# A nanobody against 7,8-dihydroneopterin aldolase

The target was 7,8-dihydroneopterin aldolase from Bacilli, an enzyme of folate biosynthesis. Its site combined a short, charged helical stretch with neighbouring strands and loops. All structures and changes in binding described here came from computation, and none was checked by measurement.

Target sequence: MDKIYLNQLAFYGYHGVLKEENELGQTFMVDLELLLDLKKAGVSDQVTDSIHYGEVYQKVKEIVEGKPVALIEALAEKIASELITQYDKLCACKVKVIKPNPPIAGHYQSVAVEIYREKTDYE

Starting nanobody (VHH): EVQLVESGGGLVQTGGSLRLSCTASGSISDFHAMGWYRQVPGTQYELVAGIRRSGTIFYEDSVKGRFTISRDNAKNTLYLQMNSLKPEDTGMYYCAGLQIGRPRRSWGQGTQVTVSS

This is the structural model for those sequences.
């Protein structure tokens, strides 16, 4: 299946279970893979035959910069649900949400969750 | 990457005061938030006080009323005024901040605060 990649989308948010996460916030990174057939768009050269990735960016921005959630799993699920339900052409997506520098005890470089959702997951 | 350098730590008696400074090599107005953390060796870091770019301020409950965080954007300096110091406030104090456009916090090397009884 053909894909559109949106890599390293960066936003500032207040998600998390820790008080300093909710009070001071942190950067969240999002990686997306949008699975759809790109043949028609490649032939027609019309954005209406594809997905407008600038529009996708704005939808993700609204979610990540919106109301805080406790878990990045919930954040990833909100993103997947929004994209699958808003784009009829979208067959599936992979959503990865990263905390690049979580304020957790220990020496972690990052923490991330990655989910895969298909259109049928929301029917 | 902006570098952060702390100063103003030292030895002080219970009830005394210290003022910590954190000078940045670049503009502190470019941080989403900055804060002071402390650590006793062998323990986790504790966020003591923080300030958002907006001016919203956070204090840990144990320091409320005794510590005051402030900043001077013109001097690129973050301050922590520590009054009514207690032996429990002893630790290494770090300045840290998350710069706009960077995924990771910048940390200073720390300044020691020791409160004697």
């Amino acid at each position: 299946m053909d894909k559109i990649y949106l890599n390293q989308l960066a936003f500032y948010g207040y998600h998390g279970v820790l008080k300093e996460e909710n009070e001071l916030g942190q950067t969240f990174m999002v990686d997306l893979e949008l699975l759809l057939d790109l043949k028609k768009a490649g032939v027609s050269d019309q954005v209406t035959d594809s997905i407008h990735y600038g529009e996708v960016y704005q939808k993700v921005k609204e979610i990540v910069e919106g109301k805080p959630v406790a878990l990045i799993e919930a954040l990833a699920e909100k993103i997947a649900s929004e994209l699958i339900t808003q784009y009829d052409k979208l067959c599936a997506c992979k959503v990865k949400v990263i905390k690049p520098n979580p304020p957790i005890a220990g020496h972690y470089q990052s923490v991330a969750v990655e989910i895969y959702r298909e259109k049928t997951d929301y029917e | 990457e902006v570098q952060l350098v702390e100063s103003g730590g030292g030895l002080v008696q219970t009830g005394g005061s210290l003022r910590l400074s954190c000078t940045a090599s670049g503009s502190i107005s470019d941080f989403h938030a900055m804060g002071w953390y402390r650590q006793v060796p062998g323990t986790q870091y504790e966020l003591v006080a923080g300030i958002r770019r907006s001016g919203t301020i956070f204090y840990e409950d144990s320091v409320k009323g005794r510590f005051t965080i402030s900043r001077d954007n013109a001097k690129n300096t973050l301050y922590l005024q520590m009054n009514s110091l207690k032996p429990e406030d002893t630790g290494m104090y770090y300045c840290a901040g998350l710069q706009i456009g960077r995924p990771r916090r910048s940390w200073g090397q720390g300044t020691q605060v020791t409160v004697s009884s």

Residues are numbered sequentially along each chain, without an antibody numbering scheme. Each round was built on and compared with the best design so far, called the reference.

## The binder's loops at the helix and strands

Round 1 made His32Leu in CDR1, where the histidine lay against the target's Tyr12. Swapping in leucine was predicted to leave a far weaker binder, and the replacement was dropped. The variant had no reliable pose. Histidine's flat, polar ring may have suited the tyrosine better than a branched aliphatic group.

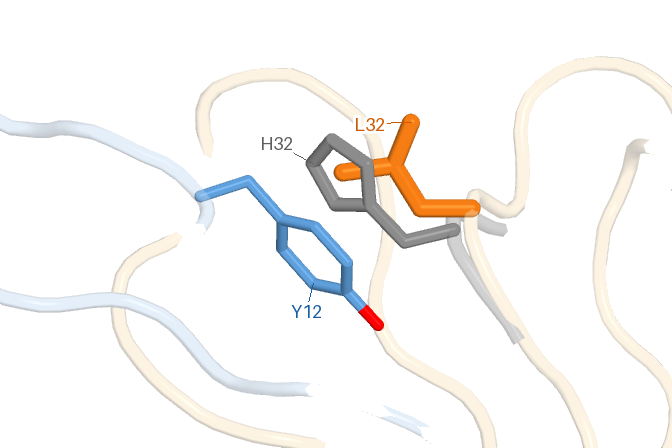
His32Leu beside the target's Tyr12, with the old side chain in gray, the new one in orange and the target's residues in blue. Here and below, any dashes link polar atoms that lie close in one sampled model; the text counts only contacts that most of the models share.

Round 2 made Phe58Thr in CDR2, replacing a ring that rested on the target's helical Lys19 and Glu23. With threonine included, the binder was expected to underperform the reference, which stayed. No dependable pose emerged. Threonine was probably too short to cover the hydrocarbon stems of those charged side chains.

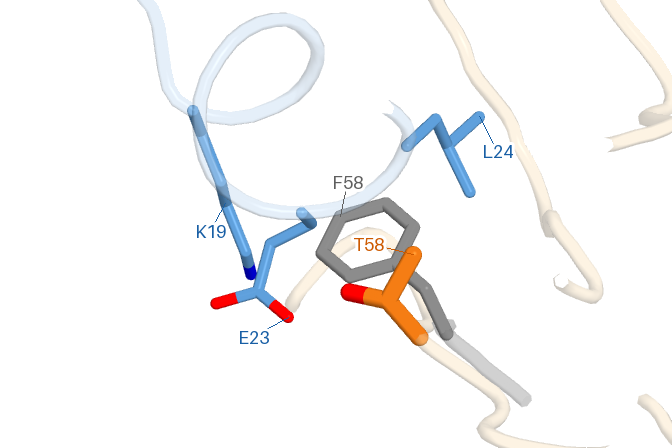
Phe58Thr near the target's Lys19, Glu23 and Leu24.

Round 3 combined Ala33Pro in CDR1 with Arg105Pro in CDR3. The alanine touched the target's Leu24, and the arginine hydrogen-bonded to the backbone of its Asn101. The variant was thought to be far less able to bind and was set aside. Its placement was uncertain. Proline restricts the backbone and lacks an amide hydrogen, which could have hurt at either position.

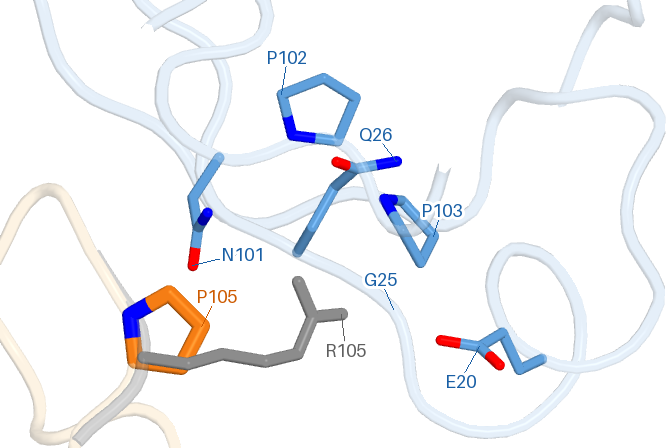
Arg105Pro, laid onto the earlier design's pose, near the target's Glu20, Gln26 and Asn101.

## CDR3 and the CDR2 flank

Round 4 made Pro103Val in the binder's CDR3, where the proline sat against the target's Pro100. With valine in place, the binder was predicted to bind more tightly and became the reference. Valine kept that contact and also reached the target's Thr27. Its branched, nonpolar side chain probably filled the space between loop and strand more fully.

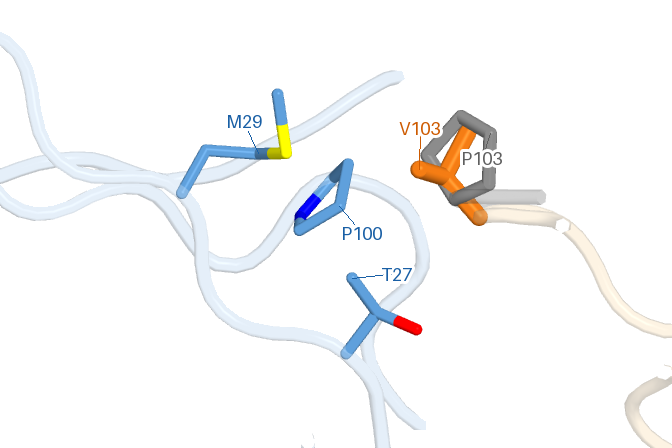
Pro103Val beside the target's Thr27, Met29 and Pro100.

Round 5 paired Thr56Lys in CDR2 with Arg105Lys. The threonine had no steady contact, while the arginine residue formed hydrogen bonds with both the backbone and side chain of the target's Asn101. Swapping in the lysines was predicted to give a stronger binder, and both were carried forward. Lys105 formed a salt bridge with the target's Glu20, whereas Lys56 only grazed its Glu23. The charge pair was the likelier source of the gain, but neither replacement was tested alone.

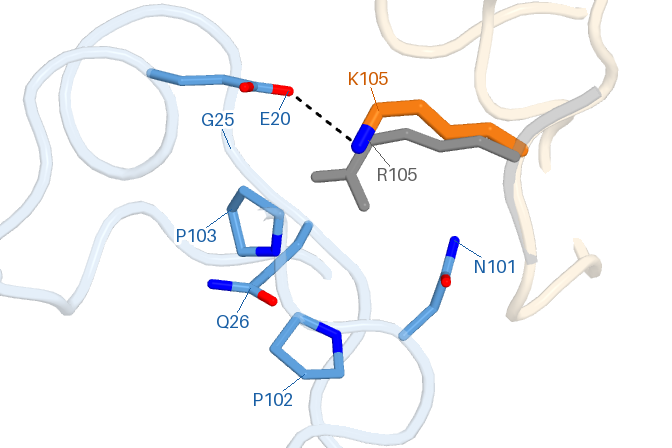
Arg105Lys near the target's Glu20, Gln26 and Asn101.

Round 6 combined Arg52Val in CDR2 with Lys105Leu. The arginine lay on the target's Tyr14 and hydrogen-bonded to the backbone of its Asn22 and Glu23, while the lysine paired with its Glu20. As long as both replacements were included, the binder was expected to fall far short of the reference, so neither was kept. The model found no convincing pose. Nonpolar side chains could supply neither the hydrogen bonds nor the salt bridge, though the cost of each loss remained unknown.

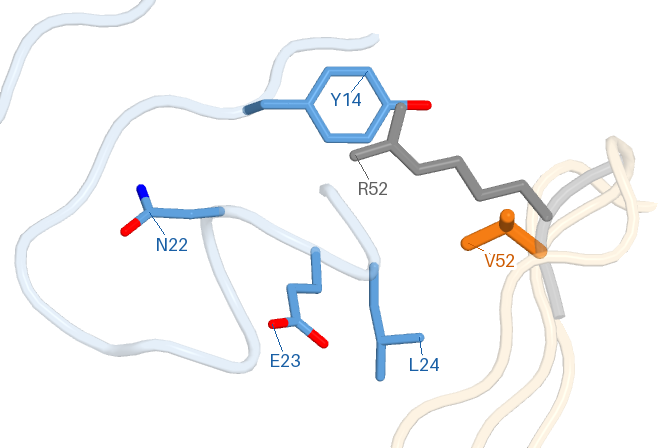
Arg52Val near the target's Tyr14, Asn22, Glu23 and Leu24.

## Around the target's Tyr12, Lys19 and Leu24

Round 7 made His32Glu together with Gly50Trp in CDR2. The histidine contacted the target's Tyr12, and the glycine just brushed its Leu24. This variant was thought to be much less able to bind and was discarded. It could not be placed with confidence. Loss of the ring at 32, crowding at 50, or both might have been responsible.

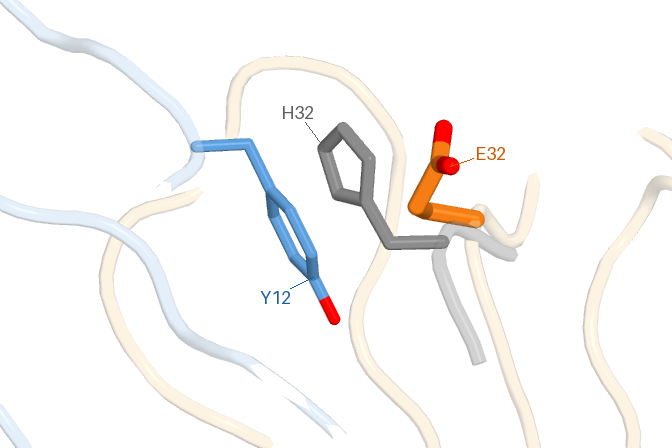
His32Glu beside the target's Tyr12.

Round 8 made Gly50Ala alone, at the same light contact with the target's Leu24. Once alanine was introduced, the binder was predicted to bind far more loosely, and glycine stayed. Alanine still only skimmed Leu24, but the surroundings shifted. The binder's Tyr37 and Lys105 met Leu24 while its Leu47 lost it, and its Arg104 lost a hydrogen bond to the backbone of the target's Pro100 and contact with Asn101. Even a methyl group apparently disturbed how the surfaces fitted.

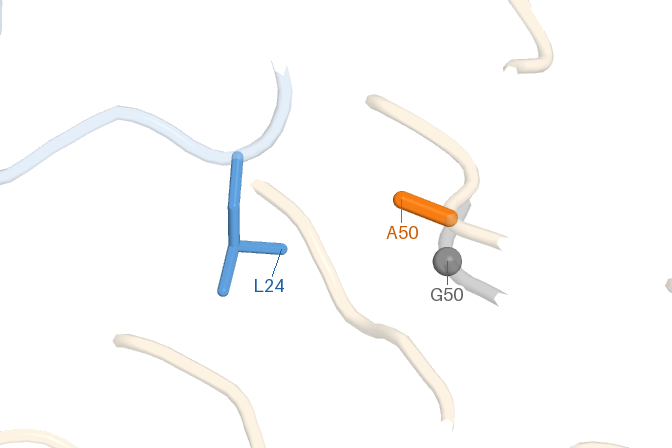
Gly50Ala beside the target's Leu24.

Round 9 made Phe58Gln, again replacing the ring on the target's Lys19 and Glu23. Swapping in glutamine was predicted to leave a weaker binder, so the reference held. Glutamine touched both residues, and the binder's framework Asp61 gained a salt bridge with Lys19. The contacts alone did not explain the decline, although a polar amide may have covered the hydrocarbon stems less favorably.

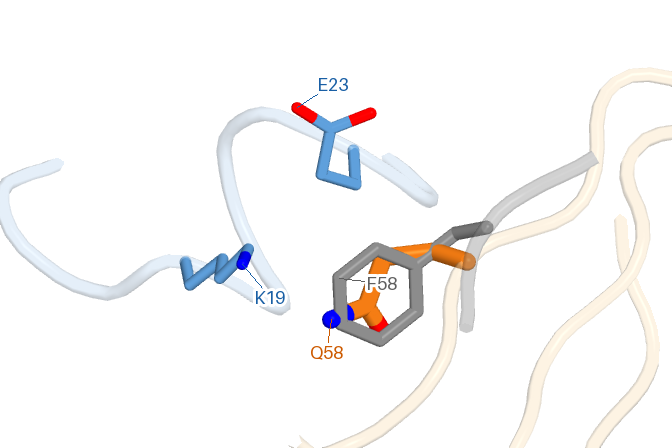
Phe58Gln beside the target's Lys19 and Glu23.

Round 10 combined Phe58Met with Leu98Phe in CDR3. Phe58 lay on the target's Lys19 and Glu23, and Leu98 on its Tyr12, Gln26 and Thr27. With both included, the binder was expected to outbind the reference, and took its place. Met58 preserved the helix contacts, while Phe98 kept Tyr12 and Gln26 and exchanged Thr27 for Asn101.

Elsewhere, the binder's Tyr59 backbone and Asp61 side chain engaged the target's Lys19, and Val103 reached the target's Met29. The binder's Arg102 lost its backbone hydrogen bond to Thr27, and Arg104 stopped resting on Asn101. A flexible nonpolar chain at 58 and a broader ring at 98 plausibly fitted well, but their contributions could not be separated.

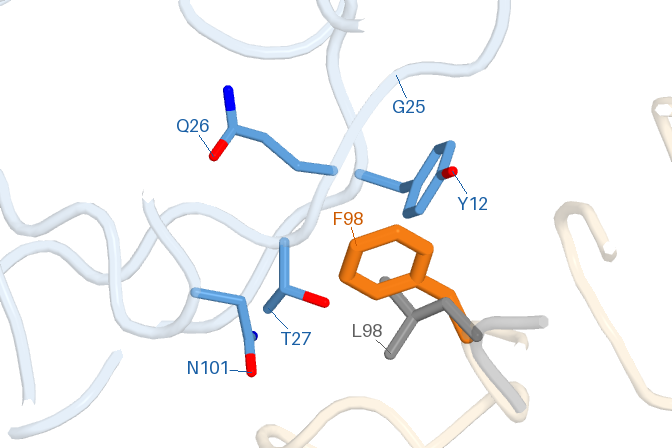
Leu98Phe among the target's Tyr12, Gln26, Thr27 and Asn101.

## The CDR2 strands and the CDR3 contact patch

Round 11 paired Gly50His with Arg104Pro. The glycine and arginine made only marginal contact with the target's Leu24 and Asn101, respectively. The variant was thought to be far less able to bind and was not retained. No trustworthy pose was found. Another side chain at 50 could have disrupted the fit, and proline may also have distorted CDR3.

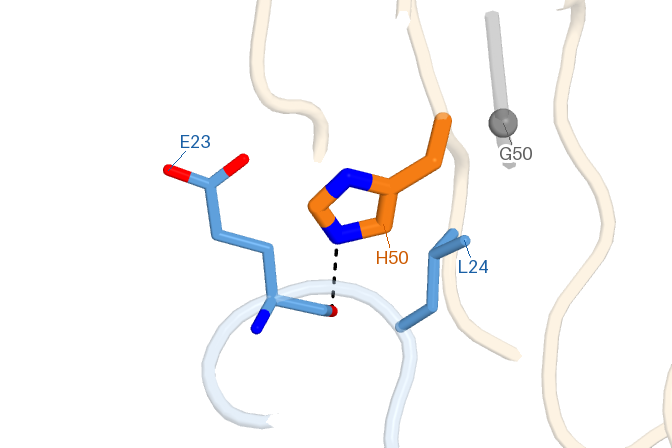
Gly50His near the target's Glu23 and Leu24.

Round 12 made Lys56Arg and Tyr59Asn in CDR2. The lysine by then had no steady contact, and the tyrosine's backbone hydrogen-bonded to the target's Lys19. Once both were swapped in, the binder was predicted to bind about as before, and the reference was unchanged. Arg56 likewise found no steady partner, and Asn59 kept the backbone bond. Neither original side chain appeared to be doing much at the interface.

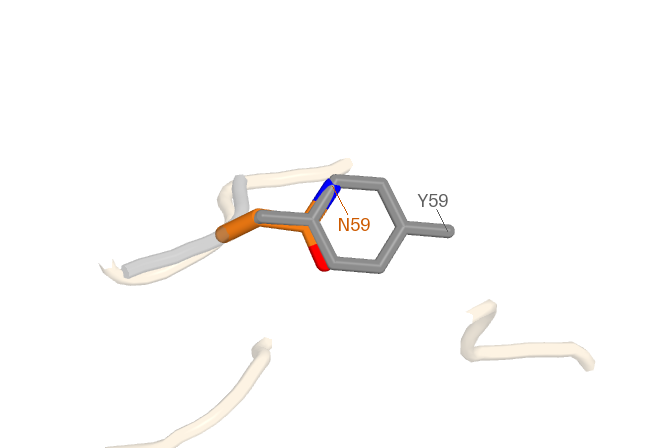
Tyr59Asn, with no target residue close enough to be drawn.

Round 13 made Phe98Ser, removing the ring that touched the target's Tyr12, Gln26 and Asn101. Swapping in serine was predicted to leave a weaker binder, and phenylalanine stayed. Serine reached only Tyr12, suggesting that this position needed enough bulk to span the patch.

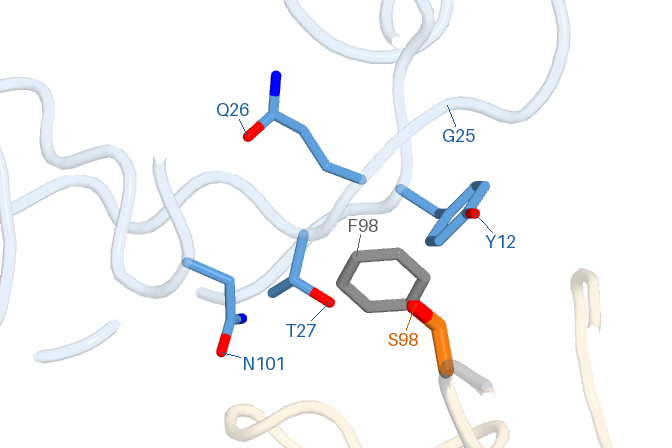
Phe98Ser near the target's Tyr12, Gln26 and Asn101.

Round 14 made Ile51Leu in CDR2, where isoleucine had only a faint contact with the target's Leu24. With leucine included, the binder was expected to track the reference closely, and the replacement was not adopted. The contact remained faint, as seemed reasonable for an exchange between similarly sized hydrophobic residues.

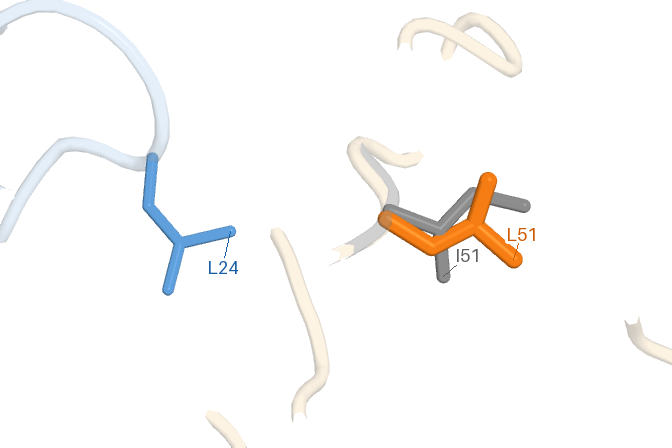
Ile51Leu near the target's Leu24.

Round 15 combined Ala33Ile with Val103Ala. Ala33 touched the target's Leu24, while Val103 lay against its Met29 and Pro100 and made a backbone hydrogen bond to its Asn101. The variant was thought to be much less able to bind and was dropped. Its pose was unresolved. Isoleucine may have crowded one contact while alanine underfilled the other, but the pairing left the cause open.

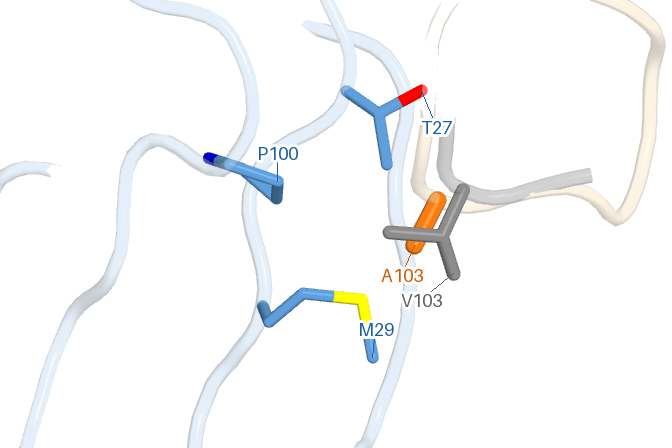
Val103Ala near the target's Thr27, Met29 and Pro100.

Round 16 made Gly50Asn, where the glycine skimmed the target's Leu24. Once asparagine was introduced, the binder was predicted to bind more loosely, and the reference stood. Asn50 pressed on Leu24 and hydrogen-bonded to the backbone of the target's Glu23. The binder's Phe98 also gained Leu24, while Lys105 no longer rested against the target's Asn101. The new bond may have partly offset the cost of a side chain here, which would explain why asparagine fared less badly than the smaller alanine.

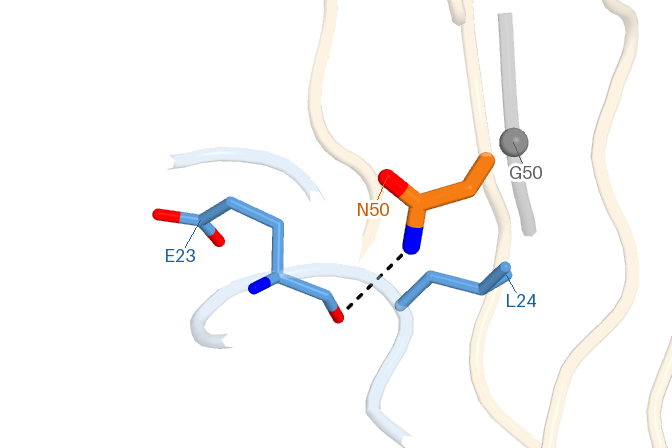
Gly50Asn beside the target's Glu23 and Leu24.

## The interface as a whole

The best design came from round 10 and carried Thr56Lys, Phe58Met, Leu98Phe, Pro103Val and Arg105Lys. It was predicted to bind far better than the starting nanobody, with a confidently modelled interface.

Final sequence: EVQLVESGGGLVQTGGSLRLSCTASGSISDFHAMGWYRQVPGTQYELVAGIRRSGKIMYEDSVKGRFTISRDNAKNTLYLQMNSLKPEDTGMYYCAGFQIGRVRKSWGQGTQVTVSS

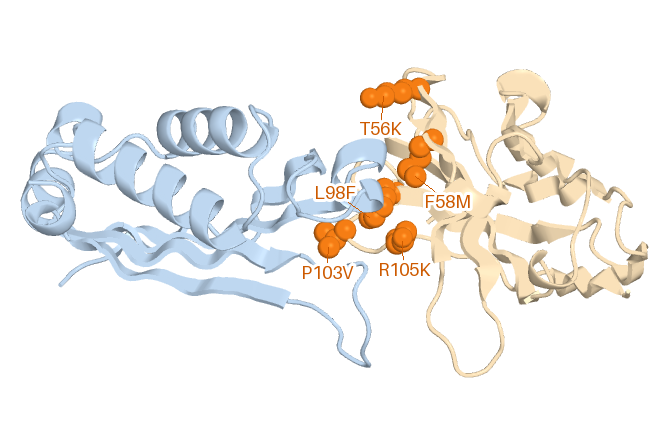
The whole final complex, with the target in pale blue, the binder in pale orange and the side chains that differ from the start as orange spheres.

Along the target's helix, the predictions favored a sizeable nonpolar side chain at binder position 58, over Lys19 and Glu23, with polar partners nearby. Lys105 paired with the target's Glu20, and Arg52 bonded to the backbone of its Asn22 and Glu23. The framework contributed too, though it was never varied: Tyr37 and Leu47 met the target's Glu20, Asp61 its Lys19, and Gln44 its Ala105 beyond the helix.

On the strands and adjoining loop, the predictions favored His32 against the target's Tyr12, a bulky hydrophobic residue at 98 spanning Tyr12, Gln26 and Asn101, and valine at 103 against Met29 and Pro100. Binder positions 51, 56 and 59 tolerated the replacements tried.

Near the target's Leu24, the predictions favored leaving room, with glycine at binder position 50 and, less certainly, alanine at 33. They argued against any tested side chain at 50, even one that added contacts, and against short or polar residues at 58 and 98. On the evidence of paired replacements only, they also discouraged new prolines at 33, 104 and 105, and removing the positive charges at 52 and 105 together.